How does a small protein hold a surface that is crowded with acids yet also offers a few greasy spots? Positive side chains can answer the acids, but charge alone leaves the nonpolar spots uncovered, and a side chain too large or too polar may not suit them. The target here is peptidoglycan-associated lipoprotein from Gammaproteobacteria, which helps anchor the outer membrane to the cell wall; the sequence shown may be one domain of it. The binder is a 63-residue minibinder, rich in arginine and lysine, that meets the target with two helices. Everything said here about structures and effects is a likely but untested prediction from a structural model, not a measurement.

Target sequence: MIDLLKNRVLILGLSLVVLGGCSATDTQPDEPADDQTMTEESTSETQSDSEAYSAEDGDGVSSEDMSAEERADQMRQEAEQKAMQAANTIYFDFDSADVRRESRSILEAHAAYLAADDSASVVLEGHTDERGSGEYNMALGERRAQSVARFLKVNDVSEDQIETVSYGEEKPAVDESNEDAWAQNRRVEINYE

Starting binder sequence: RRRRRVIKRFLKYYKRKYRKVRNKLFKLIASGKKDKKSKRKKKRYYKRLRKLAEKMDFLRKKL

Modelled complex:
């Protein structure tokens, strides 16, 4: 049960109970209300508005300038292809959140695409191996995801295109207790939305 | 209506909540406080972050 949920399906939209006022919002209100109601954020400030401003281009038809918007779109598509060919997992040394040198080209490919396409966004999922406490590993996974996020932002990716989350040791890629498995578990996964 | 659209709206809400709790935790860690009250608060924030991450993972798998 676990709490679940059979509440099937239904979703109530438009509930505005978010203002729980006090600090009560972090007791339980999330669980019962969340499954069945939505608080919706219709505001659109999550878009990075003013940077997307670009001069209009008369796409009508000078035969050389006609391709300017097509050139930008082609460059975006090429960056997308390169990002999709790049690895989507970044690995870390034991107890470290430092981005390794060999991961830089992978992250540069993802950053180039994200910078070229402001509608693209990623979730960076931080993970650890099993050694250490769950609390420690939750924090370490978040630090790893934040290190990758920082690399992307230095390469012109907007903060609103990046989300970080940590799973600590709870979702191993390889569930064994040896160095080969631990090396594969110490990672950040890059997942596009 | 698209069920995916509703799931995406719930995800946006939980992402925002996750960020708020994470920022509170990092501020507390940066303060350097090590007394027993601060340790309990850090533990409570970690537990909440884990639950929020589980909810977000569940919703992403529905997409």
């Amino acid at each position: 049960m676990i709490d679940l949920l059979k509440n099937r399906v239904l979703i109530l939209g438009l509930s505005l109970v978010v203002l729980g006022g006090c600090s009560a919002t972090d007791t339980q209100p999330d669980e019962p209300a969340d499954d069945q109601t939505m608080t919706e954020e219709s505001t659109s400030e999550t878009q990075s508005d003013s940077e997307a401003y670009s001069a209009e281009d008369g796409d009508g038809v000078s035969s050389e300038d006609m391709s300017a918007e097509e050139r930008a779109d082609q460059m975006r598509q090429e960056a997308e292809q390169k990002a999709m060919q790049a690895a989507n997992t970044i690995y870390f040394d034991f107890d470290s959140a430092d981005v390794r040198r060999e991961s830089r080209s992978i992250l540069e490919a993802h950053a180039a695409y994200l910078a070229a396409d402001d509608s693209a966004s990623v979730v960076l999922e931080g993970h650890t191996d099993e050694r250490g406490s769950g609390e420690y590993n939750m924090a370490l996974g978040e630090r790893r995801a934040q290190s990758v996020a920082r690399f992307l932002k230095v390469n012109d990716v907007s903060e609103d295109q990046i989300e970080t989350v940590s799973y600590g040791e709870e979702k191993p890629a390889v569930d064994e207790s040896n160095e080969d498995a631990w090396a594969q578990n110490r990672r950040v996964e890059i997942n596009y939305e | 209506r698209r069920r995916r659209r509703v799931i995406k709206r719930f995800l946006k809400y939980y992402k925002r909540k996750y960020r708020k709790v994470r920022n509170k935790l990092f501020k507390l860690i940066a303060s350097g406080k090590k007394d027993k009250k601060s340790k309990r608060k850090k533990k409570r924030y970690y537990k909440r972050l884990r639950k929020l991450a589980e909810k977000m993972d569940f919703l992403r798998k529905k997409l």

In the starting model, binder helix 1 runs past target residues Glu142, Glu163 and Val165, while binder helix 2 lies near Glu135, Met138 and Glu170. Each candidate below is compared with the parent sequence, meaning the best design so far.

### Candidate 1: Arg48 to Asp

Q: Arg48 sits on binder helix 2 and has no steady contact with the target. What happens when its positive charge becomes negative?

A: The substitution is predicted to be neutral, and the parent sequence stays as it is. Asp48 has no steady target contact either, although the modelled pose shifts. Probably this position is simply too far from the interface for its charge to matter much.

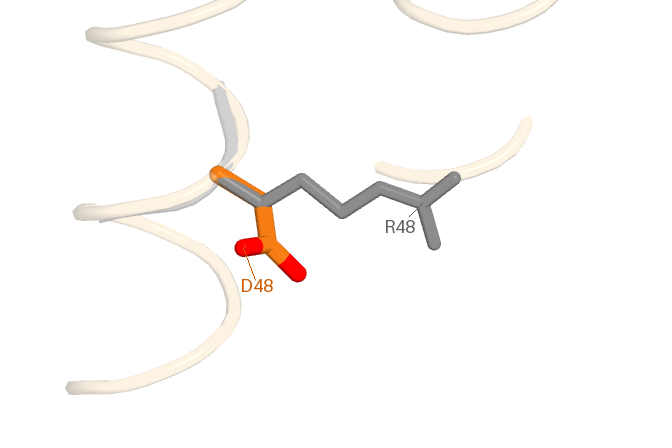
Arg48 to Asp, with the old side chain in gray and the new one in orange; no target residue, which would be blue, is close enough to be drawn. Throughout, dashed lines are the polar contacts of just the one model drawn; some don't hold up in repeat predictions, and the text doesn't count them.

### Candidate 2: Tyr18 to Phe

Q: On binder helix 1, Tyr18 hydrogen-bonds to the target's Glu142 and to the backbone of its Ser166, and also rests against Val165. Phe keeps the ring but drops the hydroxyl. Is the ring enough?

A: This one is expected to hurt, so Tyr18 is kept. The model no longer places the binder with confidence, so new contacts cannot be read. The likely cost is the hydroxyl, since Phe cannot make either side-chain hydrogen bond.

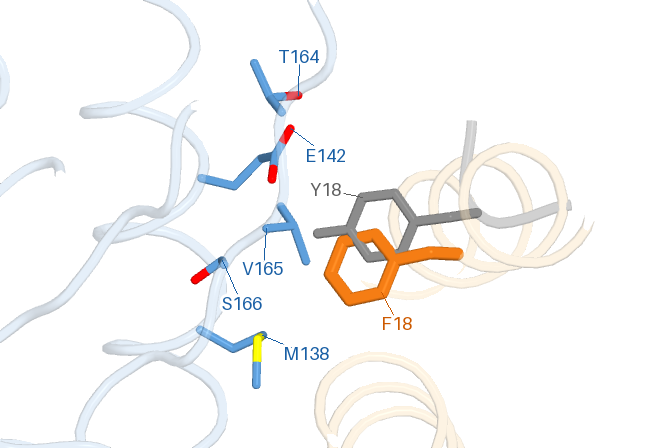
Tyr18 to Phe, near target residues Met138, Glu142, Thr164, Val165 and Ser166.

### Candidate 3: Leu25 to Phe

Q: Leu25, on binder helix 1, makes no steady target contact. Could a larger, aromatic side chain change that?

A: It is predicted to stabilize the complex by a large margin, and Phe25 enters the parent sequence. Phe25 now covers the target's Glu135, Met138 and Ala139. Elsewhere, the binder's Phe26 reaches Ala139 and its Tyr46 gains a hydrogen bond to Glu170 as the pose shifts. A plausible reason is that the bigger nonpolar ring reaches a surface that Leu does not.

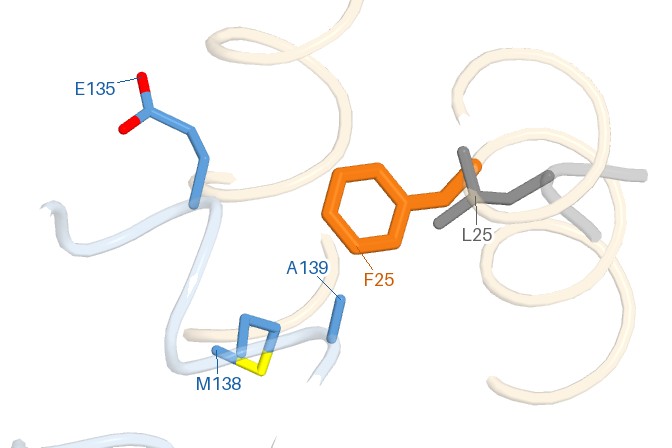
Leu25 to Phe, near target residues Glu135, Met138 and Ala139.

### Candidate 4: Tyr46 to Phe

Q: Tyr46 on binder helix 2 lies against the target's Gly134, Glu135 and Met138 and hydrogen-bonds to Glu170. What is its hydroxyl worth?

A: Very little, it seems: the substitution is predicted to be neutral, and Tyr46 remains. Phe46 keeps all three packing contacts and loses the hydrogen bond, while the backbone of the binder's Lys43 gains one to Glu135. The ring probably matters more here than the hydroxyl.

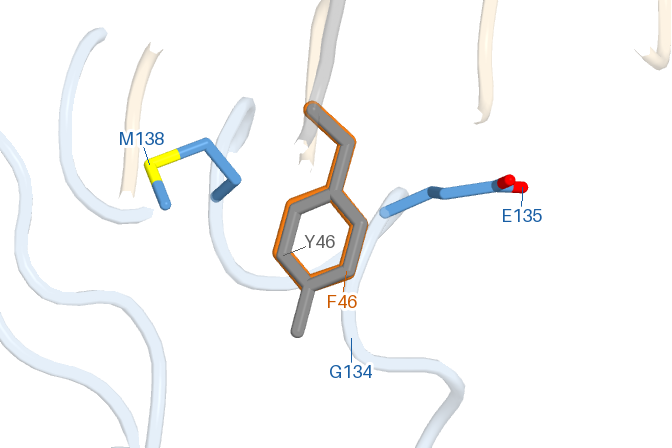
Tyr46 to Phe, near target residues Gly134, Glu135 and Met138.

### Candidate 5: Tyr46 to Trp

Q: The same Tyr46, with the same contacts, is now replaced by a larger aromatic. Does more ring mean more grip?

A: No; this substitution is predicted to destabilize the complex, and the parent sequence is unchanged. Trp46 still packs against Gly134, Glu135 and Met138, but the hydrogen bond to Glu170 is gone and the binder's Lys43 loses its packing on Glu135. Because Phe gives up that same hydrogen bond without a clear penalty, the extra bulk of Trp is the likelier problem.

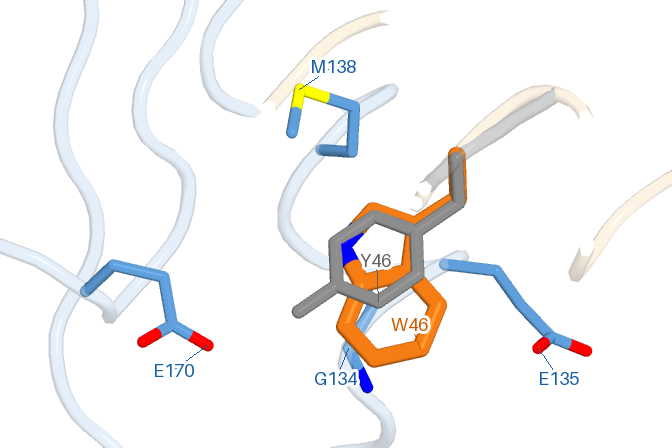
Tyr46 to Trp, near target residues Gly134, Glu135, Met138 and Glu170.

### Candidate 6: Arg50 to Glu

Q: Arg50 on binder helix 2 packs against the target's Met138 and Glu170. What if it carries a negative charge instead?

A: The swap is expected to hurt, and Arg50 stays. Glu50 remains beside Glu170, now as one acid facing another, and its contact with Met138 disappears. Repulsion between like charges is the probable reason.

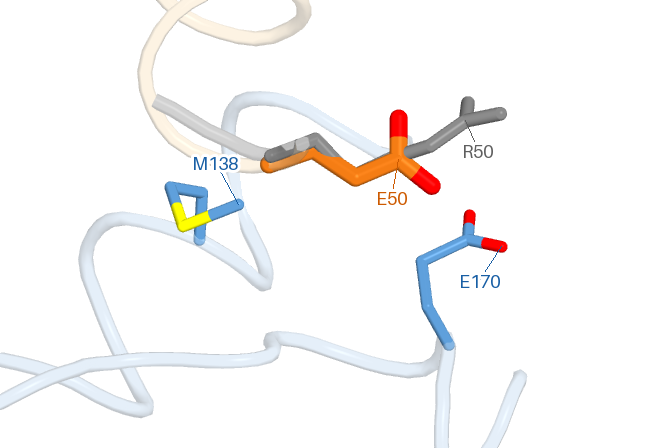
Arg50 to Glu, near target residues Met138 and Glu170.

### Candidate 7: Phe26 to Leu

Q: Phe26, on binder helix 1, packs against the target's Ala139, Glu142 and Arg143. Can a smaller nonpolar side chain do the job?

A: It can, and the substitution is predicted to be beneficial, so Leu26 joins the parent sequence. Leu26 keeps Ala139 and Glu142 but lets go of Arg143. The binder's Ile29 gains contact with Ala139, while its Lys43 loses packing on Glu135. These gains and losses do not clearly explain the improvement; a better fit for the smaller side chain is one possibility.

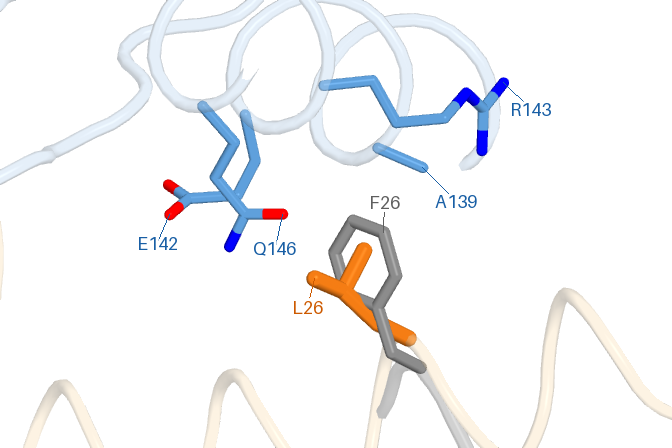
Phe26 to Leu, near target residues Ala139, Glu142, Arg143 and Gln146.

### Candidate 8: Tyr46 to Phe

Q: Tyr46 again meets Gly134, Glu135, Met138 and Glu170 of the target, but the parent sequence now carries Leu26. Does losing the hydroxyl matter in this setting?

A: The prediction is again neutral, and Tyr46 stays. Phe46 holds the same three packing contacts without the hydrogen bond to Glu170. That agrees with the idea that the ring does most of the work at this position.

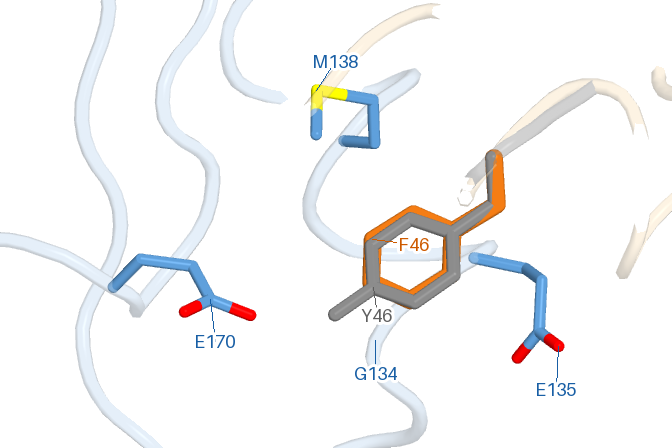
Tyr46 to Phe in the parent with Leu26, near target residues Gly134, Glu135, Met138 and Glu170.

### Candidate 9: Arg44 to Ile

Q: Arg44 lies on binder helix 2 without a steady target contact. What follows from trading its charge for a nonpolar side chain?

A: Little changes: the effect is predicted to be neutral, and Arg44 is retained. Ile44 finds no steady contact, though the pose moves somewhat. With nothing touching the target before or after, a small effect is unsurprising.

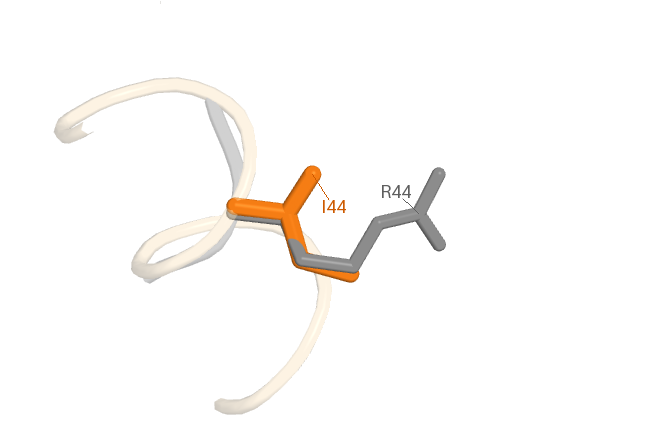
Arg44 to Ile; no target residue is close enough to be drawn.

### Candidate 10: Lys15 to Gln

Q: Lys15 on binder helix 1 packs against the target's Glu163 and forms a salt bridge with Glu193. How much depends on its charge?

A: Not much, since the substitution is predicted to be neutral; the parent sequence keeps Lys15. Gln15 still packs on Glu163 but cannot form the salt bridge. Meanwhile, the backbone of the binder's Ala53 gains a hydrogen bond to Tyr167, which may offset the loss.

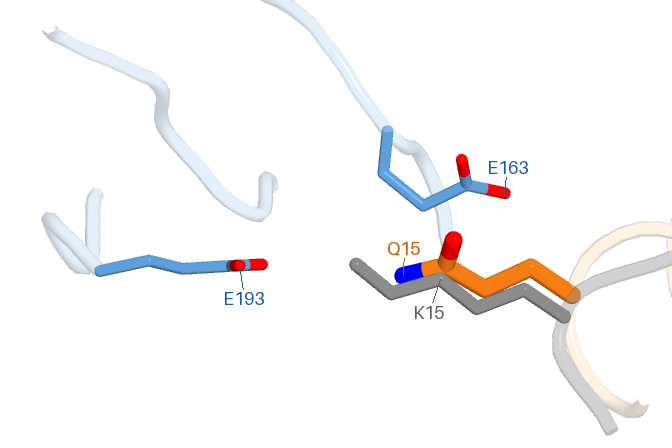
Lys15 to Gln, near target residues Glu163 and Glu193.

### Candidate 11: Leu26 to Asp

Q: Leu26 on binder helix 1 packs against Ala139 and Glu142 of the target. Would a short acid be tolerated there?

A: Asp26 is predicted to be deleterious, so Leu26 holds its place. Only a marginal contact with Glu142 survives, and Ala139 is left without it. An acid offers no nonpolar surface to Ala139 and brings negative charge toward Glu142, which probably accounts for the drop.

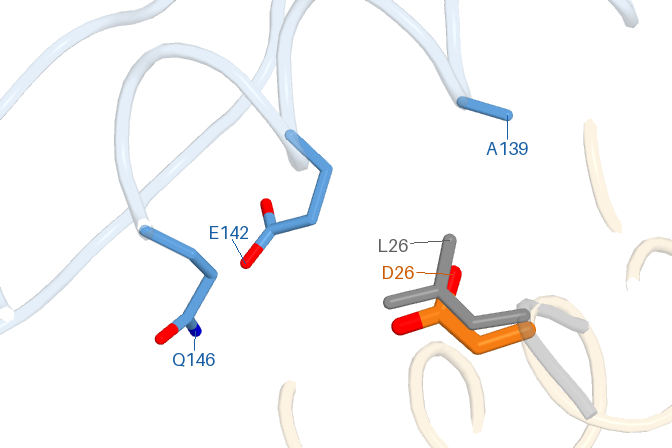
Leu26 to Asp, near target residues Ala139, Glu142 and Gln146.

### Candidate 12: Tyr18 to Met

Q: Tyr18 still hydrogen-bonds to the target's Glu142 and the Ser166 backbone while packing on Val165. Can flexible, nonpolar Met stand in?

A: The complex is predicted to be destabilized, and Tyr18 is kept. Met18 does hold on to Val165, and the binder's Arg22 gains a hydrogen bond to the backbone of Thr164, but both of Tyr18's hydrogen bonds vanish. As with Phe, the missing hydroxyl is the likely cause.

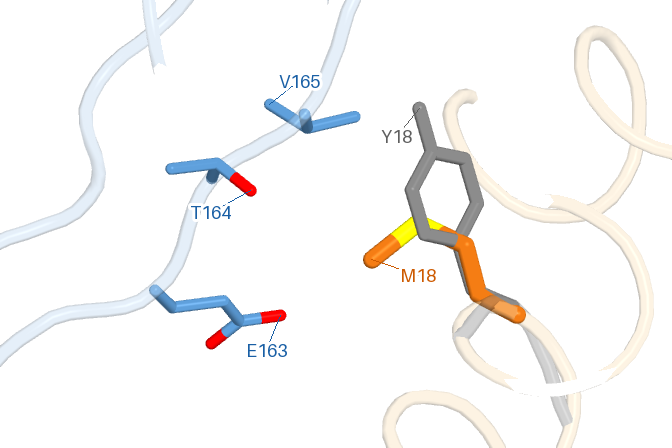
Tyr18 to Met, near target residues Glu163, Thr164 and Val165.

### Candidate 13: Phe25 to Trp

Q: Phe25 on binder helix 1 packs on the target's Glu135, Met138 and Ala139. What does a still larger aromatic do?

A: Overall, the result is predicted to be neutral, and Phe25 stays. Trp25 keeps Met138 and Ala139 and exchanges Glu135 for Glu142. Around it, the binder's Arg22, Ala53 and Asp57 gain contacts, while Lys15, Tyr18 and Leu26 each lose one. Those changes may roughly cancel.

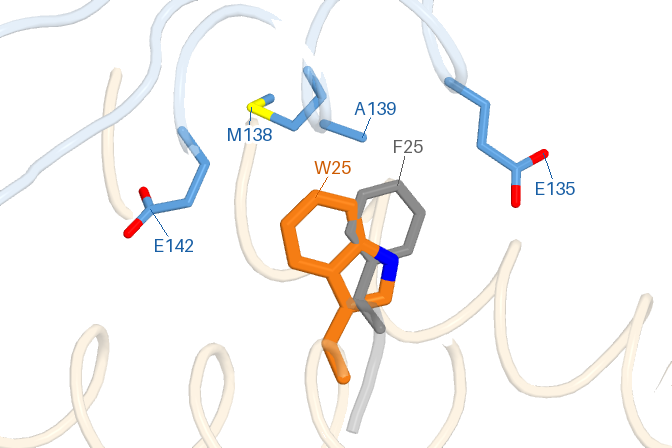
Phe25 to Trp, near target residues Glu135, Met138, Ala139 and Glu142.

### Candidate 14: Arg22 to Glu

Q: Arg22 on binder helix 1 packs on and forms a salt bridge with the target's Glu142, and hydrogen-bonds to Thr164. What if its charge is reversed?

A: This is expected to hurt badly, and Arg22 remains. Glu22 still lies against Glu142, now with like charges close together, and a new hydrogen bond to Gln146 does not make up for it. Replacing attraction with repulsion is the likely reason.

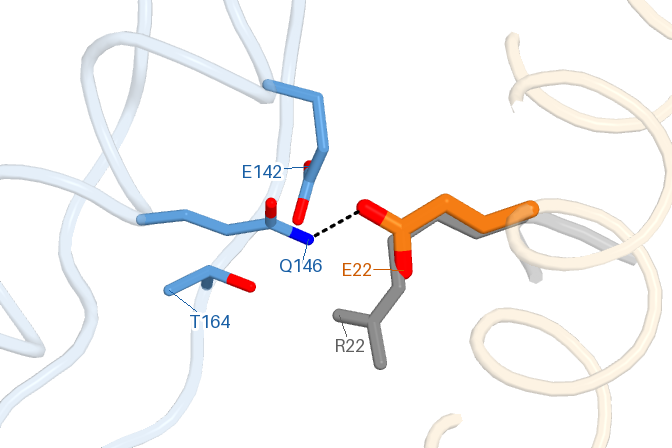
Arg22 to Glu, near target residues Glu142, Gln146 and Thr164.

### Candidate 15: Leu52 to Tyr, Glu54 to Arg, Met56 to Ile

Q: Three substitutions arrive together on binder helix 2. Leu52 and Glu54 have no steady target contact, and Met56 only grazes Val165. What does the set do?

A: Together they are predicted to be beneficial, and all three enter the parent sequence. Arg54 forms a salt bridge with the target's Glu170, Ile56 lightly touches Val165 and Tyr167, and Tyr52 still makes no steady contact. The binder's Arg60 also gains a salt bridge with Glu125, though Tyr46 loses its hydrogen bond to Glu170. Added charge pairing may help, but the shares of the three cannot be separated.

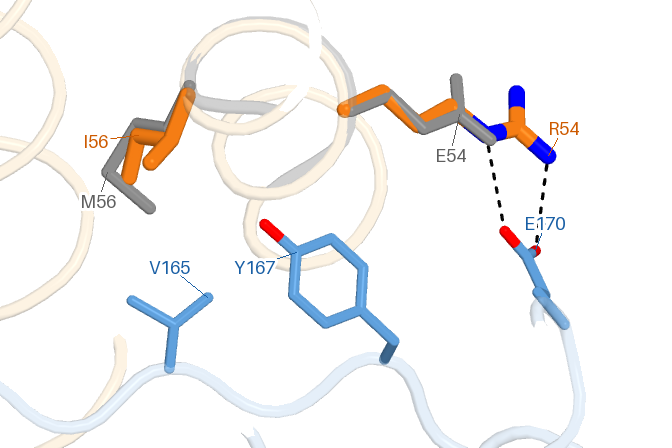
Glu54 to Arg and Met56 to Ile, near target residues Val165, Tyr167 and Glu170.

### Candidate 16: Val6 to Ile, Tyr46 to Phe, Lys47 to Leu

Q: Val6 on binder helix 1 and Lys47 on helix 2 have no steady target contact, while Tyr46 packs on Gly134, Glu135 and Met138. What happens when all three change?

A: The combination is predicted to be neutral, and none of it is carried forward. Phe46 keeps its packing, and Ile6 and Leu47 remain without steady contacts. The binder's Arg50 loses its salt bridge with Glu170, yet no clear overall penalty appears, and the contacts do not show why.

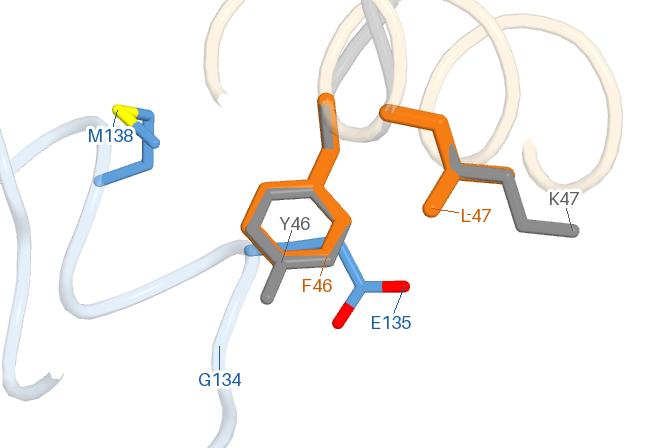
Tyr46 to Phe and Lys47 to Leu, near target residues Gly134, Glu135 and Met138.

### Candidate 17: Tyr13 to Phe, Arg48 to Met, Arg60 to Glu

Q: Tyr13 on binder helix 1 and Arg48 on helix 2 have no steady target contact, but Arg60 on helix 2 forms salt bridges with the target's Glu125 and Glu193. Can the trio be absorbed?

A: The set is predicted to be strongly deleterious, and the parent sequence stands. The binder takes up a different pose. Glu60 sits near Glu125 with like charge and pairs with Lys171 instead, while Phe13 and Met48 touch nothing steadily. Reversing the charge at position 60 is a plausible contributor, but the trio was not separated.

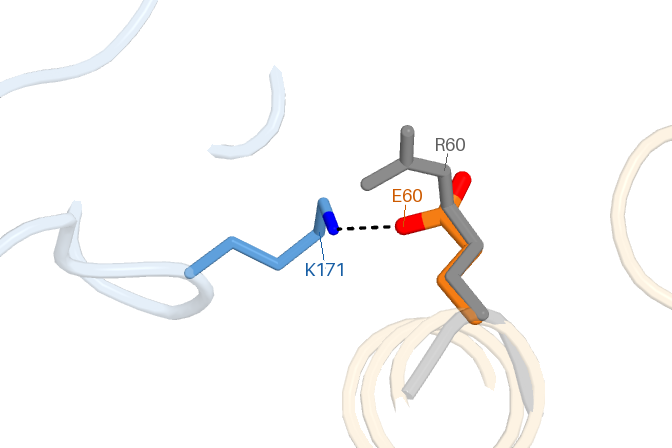
Arg60 to Glu, near target residue Lys171.

### The final design and what this target wants

The overall best is the parent sequence reached with candidate 15. It carries Phe25, Leu26, Tyr52, Arg54 and Ile56, and is predicted to be far better than the start.

Final binder sequence: RRRRRVIKRFLKYYKRKYRKVRNKFLKLIASGKKDKKSKRKKKRYYKRLRKYARKIDFLRKKL

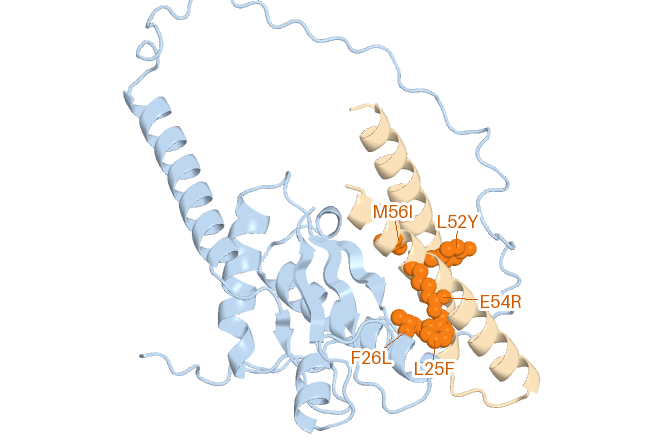
The whole final complex, with the target in pale blue, the binder in pale orange, and the side chains that differ from the start as orange spheres.

The predictions favor a nonpolar center flanked by positive charge. At binder position 25, an aromatic side chain covers the target's Met138 and Ala139; Phe is far better than Leu, and Trp is about equal to Phe. Position 26 favors Leu over Phe and tolerates Asp poorly. Position 46 wants a ring of moderate size: Tyr and Phe are close to interchangeable, while Trp is worse.

Position 18 favors Tyr, whose hydroxyl serves Glu142 and the Ser166 backbone; neither Phe nor Met replaces it. Arg suits positions 22 and 50, facing Glu142 and Glu170. Arg at 54 and 60 looks favorable too, but those substitutions were only modelled alongside others. Position 15 accepts Lys or Gln.

The main thing to avoid is an acid facing the target's glutamates. Away from the interface, as at positions 44 and 48, single substitutions are predicted to matter little.